User: My target is an antibiotic biosynthesis monooxygenase from Kutzneria sp. CA-103260, and my binder is a nanobody.

Target: MSNGAVIIISVTTTLADRSDRDRLAELLTASRVETLKEPGVVEYKITADFRDPRVLHSLEIYRDEAGLRAHAEAPHLRAVLAATSTMDIKMDATAWTGDTEPFDLSSFLV

Starting nanobody: DVQLQESGGGLVQAGGSLRLSCAASGSTSGIDSMGWWRQAPGKEREFVARINSSGKILLADSVKGRFTISIDSAENTLALQMNRLKPEDTAVYYCFALAYFQYWGQGTQVTVSS

Structure prediction before any mutation:
């Protein structure tokens, strides 16, 4: 079970302004359709920061390192990178590995 | 991971030329494009030039006609030929590689004296 530990990546992405943030968000949202078709992708969520209009957050989960590598080389991601290559983009990312066995939340719910 | 190492910076008089180099190593197969940004004292960093994997080039308007970007794919080496340098070109020049993450070199100082 645990030999298939996933890779979990949390990214905070800061753009120069709201206009660049909204453009990147639009491109990533369109690209996400293809990203979710990748067999190595478990989860790919993108959200706008509630308070800072320059900021996006993403949560990405890959089945293994090969899944992450395949996404990193995907044509739909390369298209986003090409479209934003002159934007000043600051990324802060944290990655973990983890077992995907469900944790039972019933004791915390009513 | 991708590691980038710049070289070729230095002091040059206005009107002169410099050639910057950037060697890339590590996991380079996922790189979409490579290029240069610069940061002058007291300013935000700004885009200078990039070249993508198909050889398409984009230059900032401020350097068009003076700077040329190229890549030697056999040696994974990016070059920036800077001609007719002006004092306003004075900056730290950073090599970057655009992939899933952005990778940056440590920078090389270019100083153009008038």
């Amino acid at each position: 079970m645990s030999n298939g530990a996933v890779i979990i990546i949390s990214v905070t992405t800061t753009l120069a302004d709201r206009s660049d943030r909204d453009r990147l968000a639009e491109l990533l949202t369109a690209s996400r359709v293809e990203t979710l078709k990748e067999p190595g992708v478990v989860e790919y969520k993108i959200t706008a920061d509630f308070r800072d209009p320059r900021v996006l957050h993403s949560l990405e989960i890959y089945r293994d390192e090969a899944g992450l590598r395949a996404h990193a080389e995907a044509p739909h991601l390369r298209a986003v990178l090409a479209a934003t290559s002159t934007m000043d983009i600051k990324m802060d990312a944290t990655a973990w590995t983890g077992d995907t066995e469900p944790f039972d939340l019933s004791s915390f719910l009513v | 991971d991708v590691q980038l190492q710049e070289s070729g910076g230095g002091l040059v008089q206005a009107g002169g030329s410099l050639r910057l180099s950037c060697a890339a190593s590590g996991s380079t197969s996922g790189i979409d494009s490579m290029g240069w940004w610069r940061q002058a004292p007291g300013k935000e960093r700004e885009f200078v030039a990039r070249i993508n994997s198909s050889g398409k080039i984009l230059l900032a308007d401020s350097v068009k006609g003076r700077f040329t970007i190229s890549i030697d794919s056999a040696e994974n080496t990016l070059a920036l030929q800077m001609n007719r340098l002006k004092p306003e070109d004075t900056a730290v020049y950073y090599c970057f590689a655009l992939a899933y993450f952005q990778y940056w070199g440590q920078g090389t100082q270019v100083t153009v004296s008038s």

Where does the nanobody sit?

Expert: The site spans a helical stretch of the target from L68 to A82, the loop from S85 to I89, and neighboring strands. Every structure and binding effect here is computed, and none is measured. Numbering runs sequentially along each chain, with no antibody scheme. Each variant is compared with the parent sequence, meaning the best design so far.

User: Does A99L strengthen the nanobody's hold on the target?

Expert: No, predicted binding gets weaker. A99, in CDR3, only grazes the target's L81, and with leucine the complex cannot be placed reliably. The larger side chain may lack room.

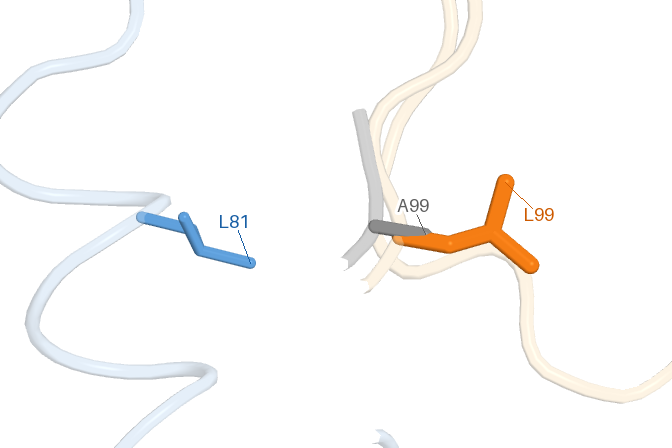
A99L is shown by the target's L81, with the old side chain gray, the new one orange and target residues blue. The close-ups each come from a single predicted structure, whose polar contacts are dashed; the discussion ignores those that don't recur across predictions.

User: Suppose Y100L were introduced. What would happen to binding?

Expert: Probably little change. Y100, in CDR3, hydrogen-bonds to the target's E60 and rests against L68, H71, A72 and L77. Leucine keeps only A72 and L77, suggesting that hydrophobic contact there suffices. The parent sequence stays.

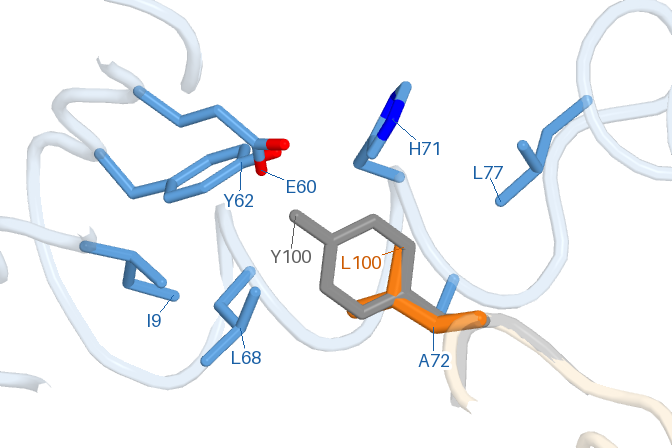
Y100L is shown among the target's E60, L68, H71, A72 and L77.

User: Does D32Y improve complementarity at the interface?

Expert: No, modelled binding worsens. D32, in CDR1, lies against the target's R78 and L81, while the tyrosine variant finds no dependable arrangement. Losing a negative charge near R78 may be the cost.

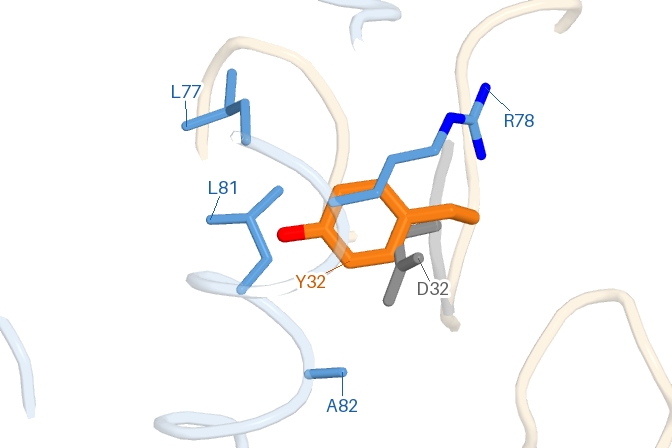
D32Y is overlaid on the parent's pose near the target's R78, L81 and A82.

User: Does D32V weaken the interaction?

Expert: Yes, it is predicted to. Valine also leaves the pose uncertain, with no clear replacement for the contacts to the target's R78 and L81. Since it is small, bulk alone seems an unlikely explanation.

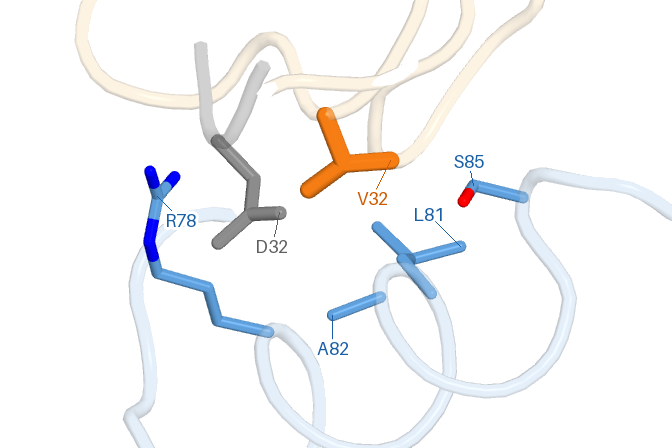
D32V is shown near the target's R78, L81 and A82.

User: Does S29V/I31V/Y100G strengthen the hold?

Expert: No, computed binding weakens, and no convincing complex forms. In the parent's CDR1, S29 hydrogen-bonds to the target's E73, and the backbones of S29 and I31 bond to R78. Valine lacks serine's hydroxyl and glycine removes Y100's whole side chain, but these effects cannot be separated.

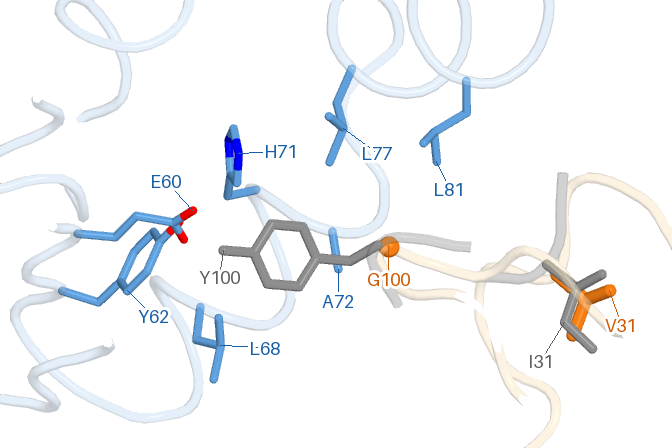
Y100G and I31V are shown with the target's E60, L68, L77 and L81.

User: What would Y100P do to binding?

Expert: It would probably weaken. Y100's fit against the target's E60 and helical stretch gives way to an uncertain pose. Proline has less reach than tyrosine or leucine and may distort CDR3.

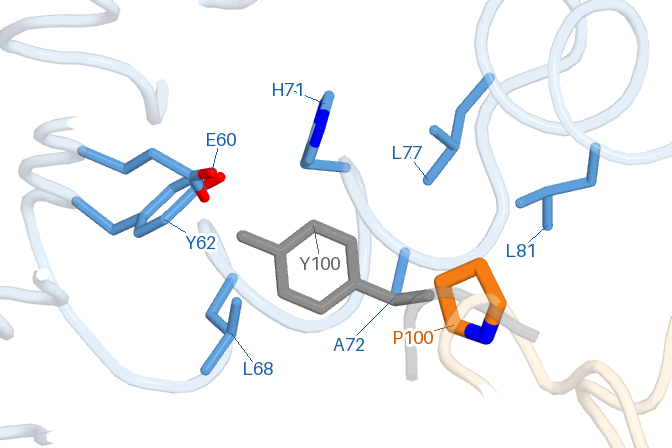
Y100P is overlaid on the parent's pose by the target's E60, A72 and L77.

User: Does S29Y/R50T/A99L make for a better fit?

Expert: No, predicted binding worsens, with no settled pose. The variant removes S29's hydroxyl from beside the target's E73 and the CDR2 arginine that hydrogen-bonds to S85. A99L is unfavorable alone, so the other substitutions cannot be judged.

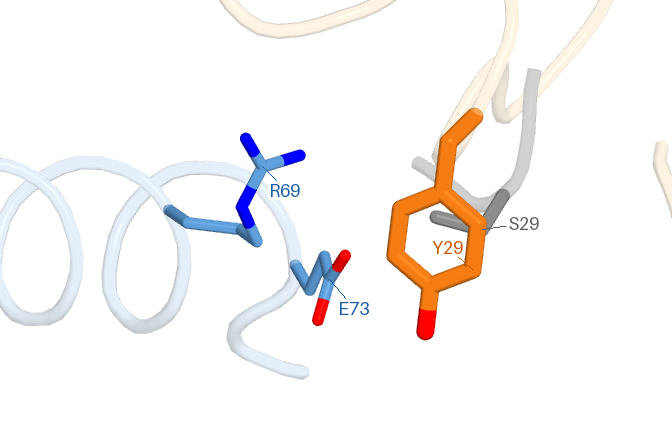
S29Y is shown by the target's R69 and E73.

User: Does R50N/F96E/Y100W weaken the interaction?

Expert: Yes, in the model, which cannot place this variant with confidence. It shortens R50, puts a charge where CDR3's F96 brushes the target's S85, and enlarges the ring that bonds to E60. Any of these could be responsible.

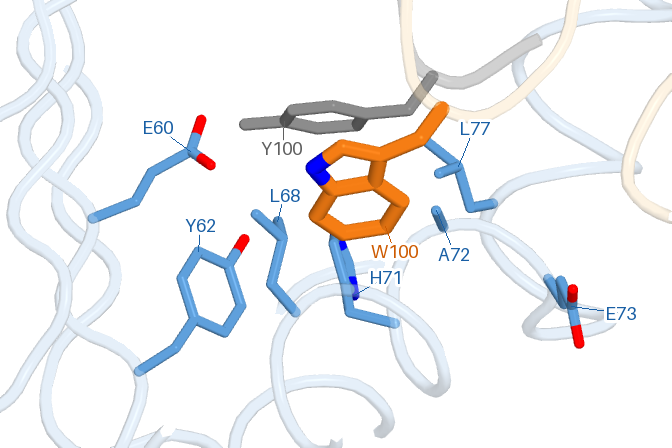
Y100W is overlaid on the parent's pose among the target's E60, L68, H71 and L77.

User: Does S29P strengthen the hold?

Expert: Yes, predicted binding strengthens greatly. Serine's hydrogen bonds give way to a proline nestled against the target's R69, A72 and E73. The binder's G30 backbone and S53 also gain hydrogen bonds to the target's R78. Proline's rigid ring may hold CDR1 in a shape suited to this surface. This variant becomes the parent sequence.

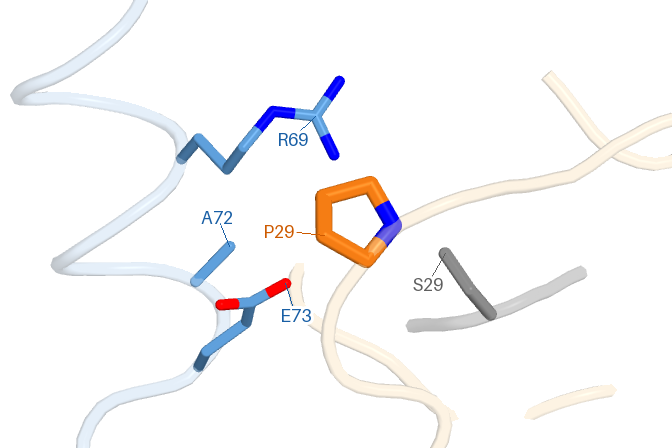
S29P is shown by the target's R69, A72 and E73, with the old binder overlaid on the new pose.

User: Suppose G30T were introduced. What then?

Expert: Binding would probably weaken sharply. Threonine keeps glycine's backbone bond to the target's R78 and adds hydrogen bonds to E73, but the binder's P29 loses touch with R69 and E73. The new bonds seem a poor trade for proline's seating.

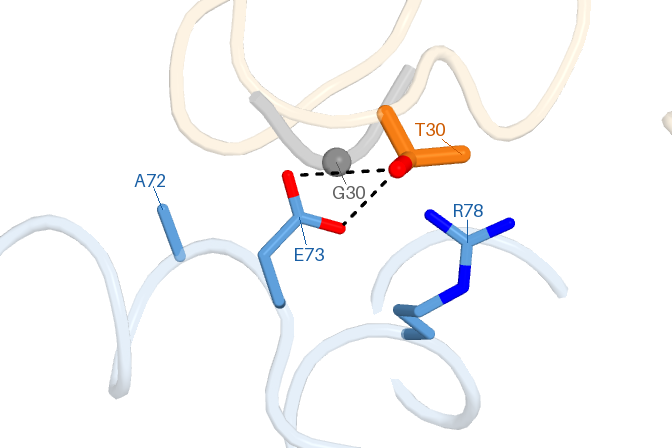
G30T is shown by the target's A72, E73 and R78.

User: Does L58N improve complementarity?

Expert: No, computed binding is far worse, and the pose becomes unreliable. L58, in CDR2, only skims the target's T86, a contact too light to explain so large a loss.

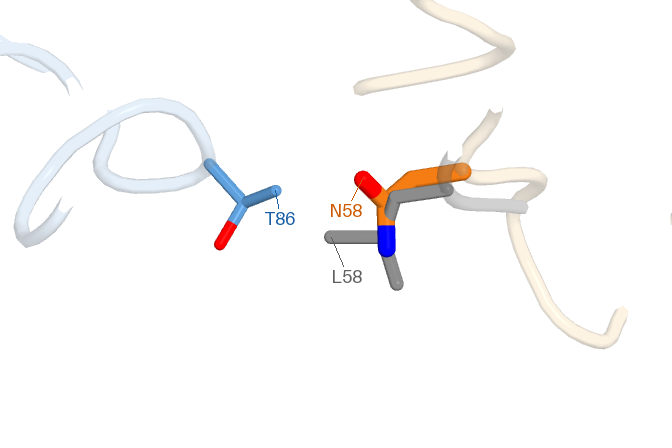
L58N is shown by the target's T86.

User: Does F96H weaken the interaction?

Expert: No, the predicted interaction is essentially unaffected. Phenylalanine's faint contact with the target's S85 disappears with histidine, so it probably contributes little. The parent sequence stays.

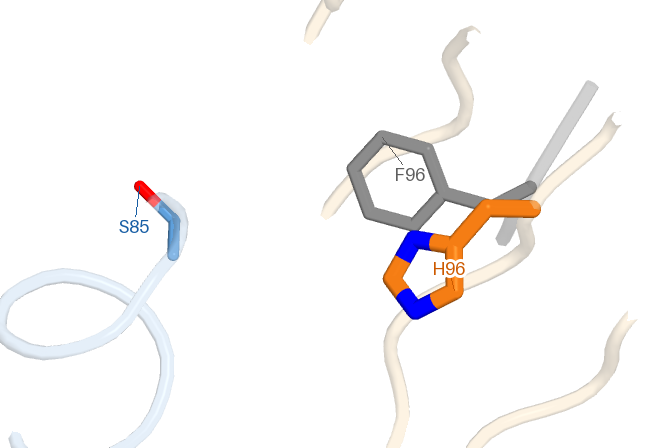
F96H is shown by the target's S85.

User: Does G30A/D32H/R50M strengthen the hold?

Expert: No, modelled binding is much weaker, without a trustworthy pose. In the parent, G30 bonds to the target's R78, D32 meets L81 and A82, and R50 bonds to S85. Alanine may disturb CDR1, and methionine cannot donate arginine's hydrogen bond, but no single cause is isolated.

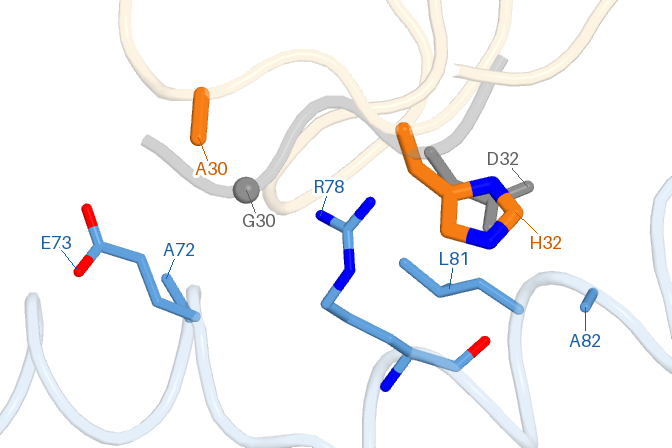
D32H and G30A are overlaid on the parent's pose near the target's E73, R78, L81 and A82.

User: What would happen with F101L?

Expert: Binding would likely improve. In CDR3, leucine touches the target's M91 and A93 more lightly than phenylalanine does, and the binder's R50 loses its bond to S85, but Y100 now reaches the target's I9. A smaller neighbor perhaps lets Y100 settle deeper. F101L joins the parent sequence.

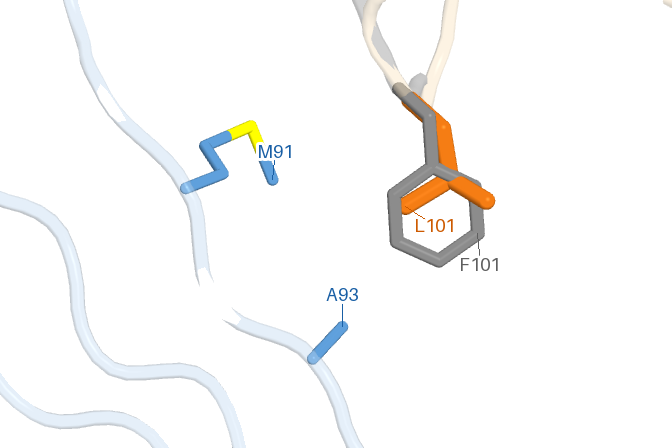
F101L is shown by the target's M91 and A93.

User: Does D32I/S53D/A99M improve the fit?

Expert: No, predicted binding worsens greatly, and no stable placement emerges. The parent's D32 meets the target's L81 and A82, S53 in CDR2 bonds to R78, and A99 grazes L81. Methionine may crowd position 99, as leucine seems to, though the blame cannot be assigned.

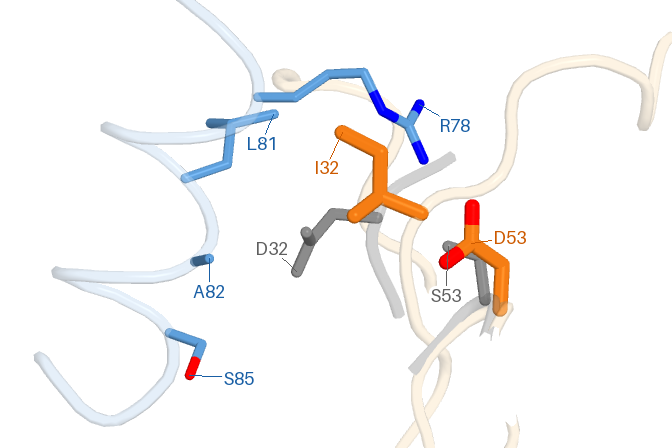
D32I and S53D are overlaid on the parent's pose near the target's R78, L81 and A82.

User: Does D32Y/S53D/Q102I weaken the interaction?

Expert: No, the predicted interaction tightens. Y32 keeps aspartate's contacts with the target's L81 and A82, while D53 turns a hydrogen bond to R78 into a salt bridge. In CDR3, I102 gives up glutamine's bond to the target's I89 backbone but still lies against the hydrophobic I89 and M91. The binder's W104 now bonds to that backbone, L101 sits more firmly on M91 and A93, and I31 loses its bond to R78.

D32Y is unfavorable alone in the starting design, so context seems to matter: D53 may supply the charge it removes. No substitution earns separate credit, and all three enter the parent sequence.

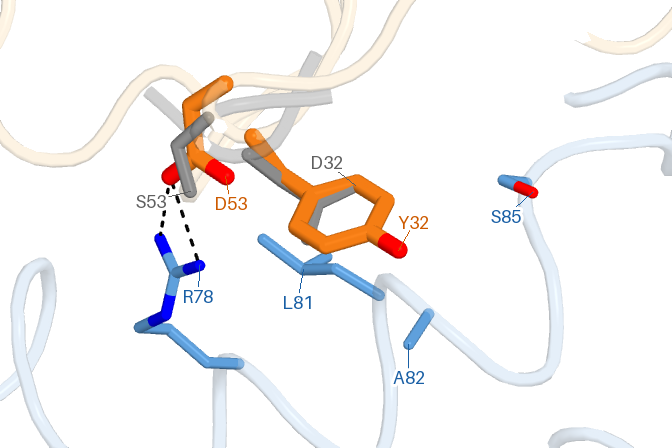
D32Y and S53D are shown near the target's R78, L81 and A82.

User: Does S54D strengthen the hold?

Expert: No, computed binding stays roughly where it is. Neither serine nor aspartate at this CDR2 position makes lasting contact with the target, and the substitution is not kept.

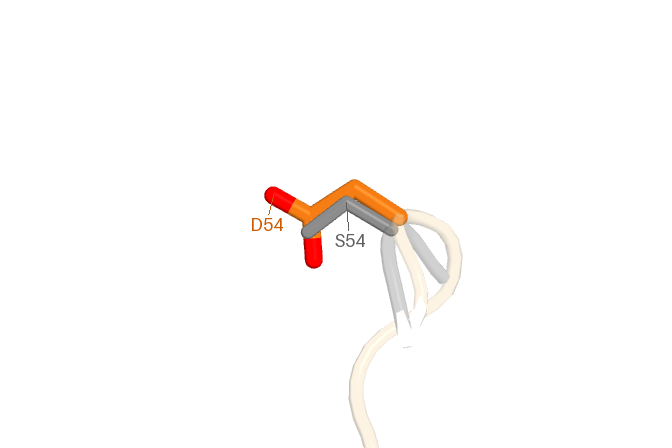
S54D is shown with no target residue close enough to draw.

User: Suppose Y100W were introduced alone. How would binding respond?

Expert: It would probably weaken. Tryptophan still hydrogen-bonds to the target's E60 and touches I9, L68, A72 and L77, but loses tyrosine's close fit against E60 and H71. As the smaller leucine is tolerated in the starting design, excess bulk is a plausible cause.

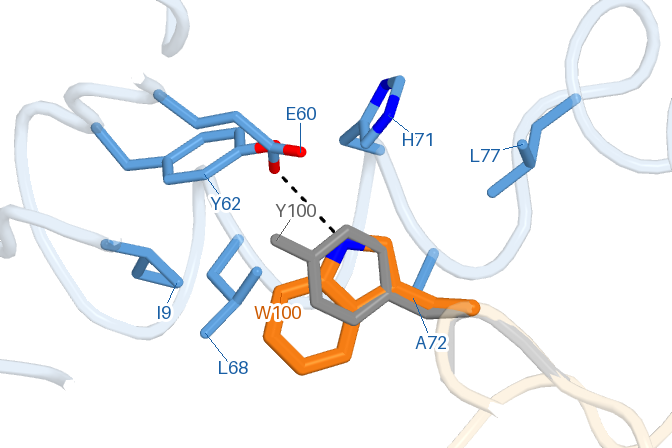
Y100W is shown among the target's I9, E60, L68, H71 and L77.

User: Does P29S improve complementarity?

Expert: No, modelled binding is far worse. Serine loses proline's contacts with the target's R69, A72 and E73. The binder's Y32 leaves L81 and A82, and D53's salt bridge to R78 breaks. New hydrogen bonds from the binder's Y32, W37 and R50 to the target's backbone do not compensate, suggesting that proline positions the wider interface.

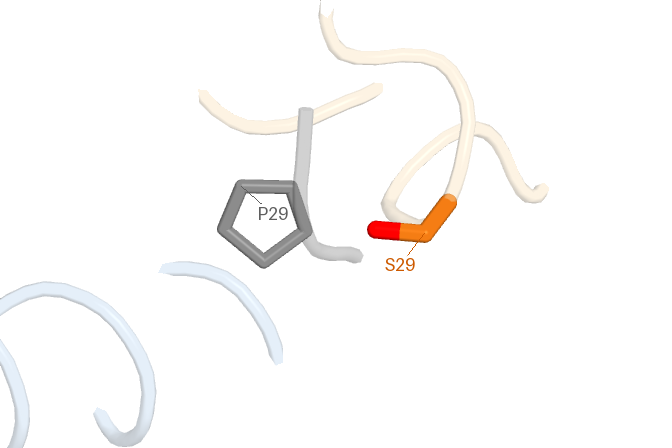
P29S is shown with the old binder overlaid on the new pose and no target residue close enough to draw.

User: Which design is best overall?

Expert: The one carrying S29P/D32Y/S53D/F101L/Q102I. Its predicted binding is far better than the starting design's, and its interface is modelled with confidence.

Final nanobody: DVQLQESGGGLVQAGGSLRLSCAASGSTPGIYSMGWWRQAPGKEREFVARINDSGKILLADSVKGRFTISIDSAENTLALQMNRLKPEDTAVYYCFALAYLIYWGQGTQVTVSS

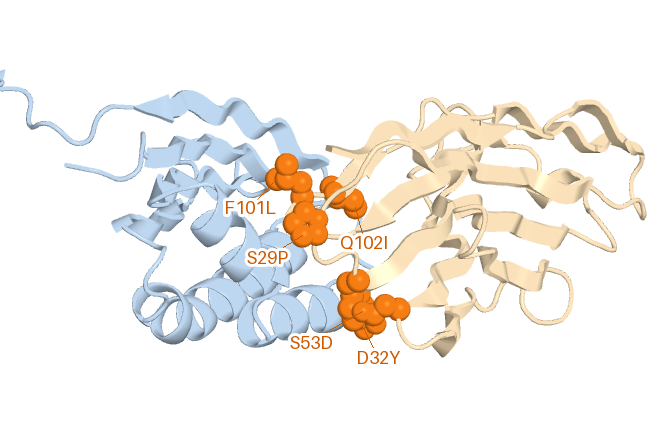
The final complex is shown with the target pale blue, the binder pale orange and the changed side chains as orange spheres.

User: What does this target want from a binder?

Expert: The predictions favor proline at binder position 29, against the target's R69, A72 and E73, followed by glycine at 30. They favor tyrosine at 100, between the target's E60 and helical stretch, though leucine is tolerated in the starting design, and leucine over phenylalanine at 101, by M91 and A93. As a set, they favor Y32 on the target's L81 and A82, an acidic D53 facing R78, and a hydrophobic I102 on I89 and M91.

The binder's W37, R45, F47, R50 and W104 hold the target's S85 to I89 loop, with R45 pairing with D88, and L98 covers L81 and S85. None of these is tested alone.

The predictions argue against enlarging the binder's A99, putting proline or tryptophan at 100, making L58 an asparagine, or removing D32's charge with no other acid near the target's R78. Above all, they disfavor gaining hydrogen bonds at the expense of P29's fit.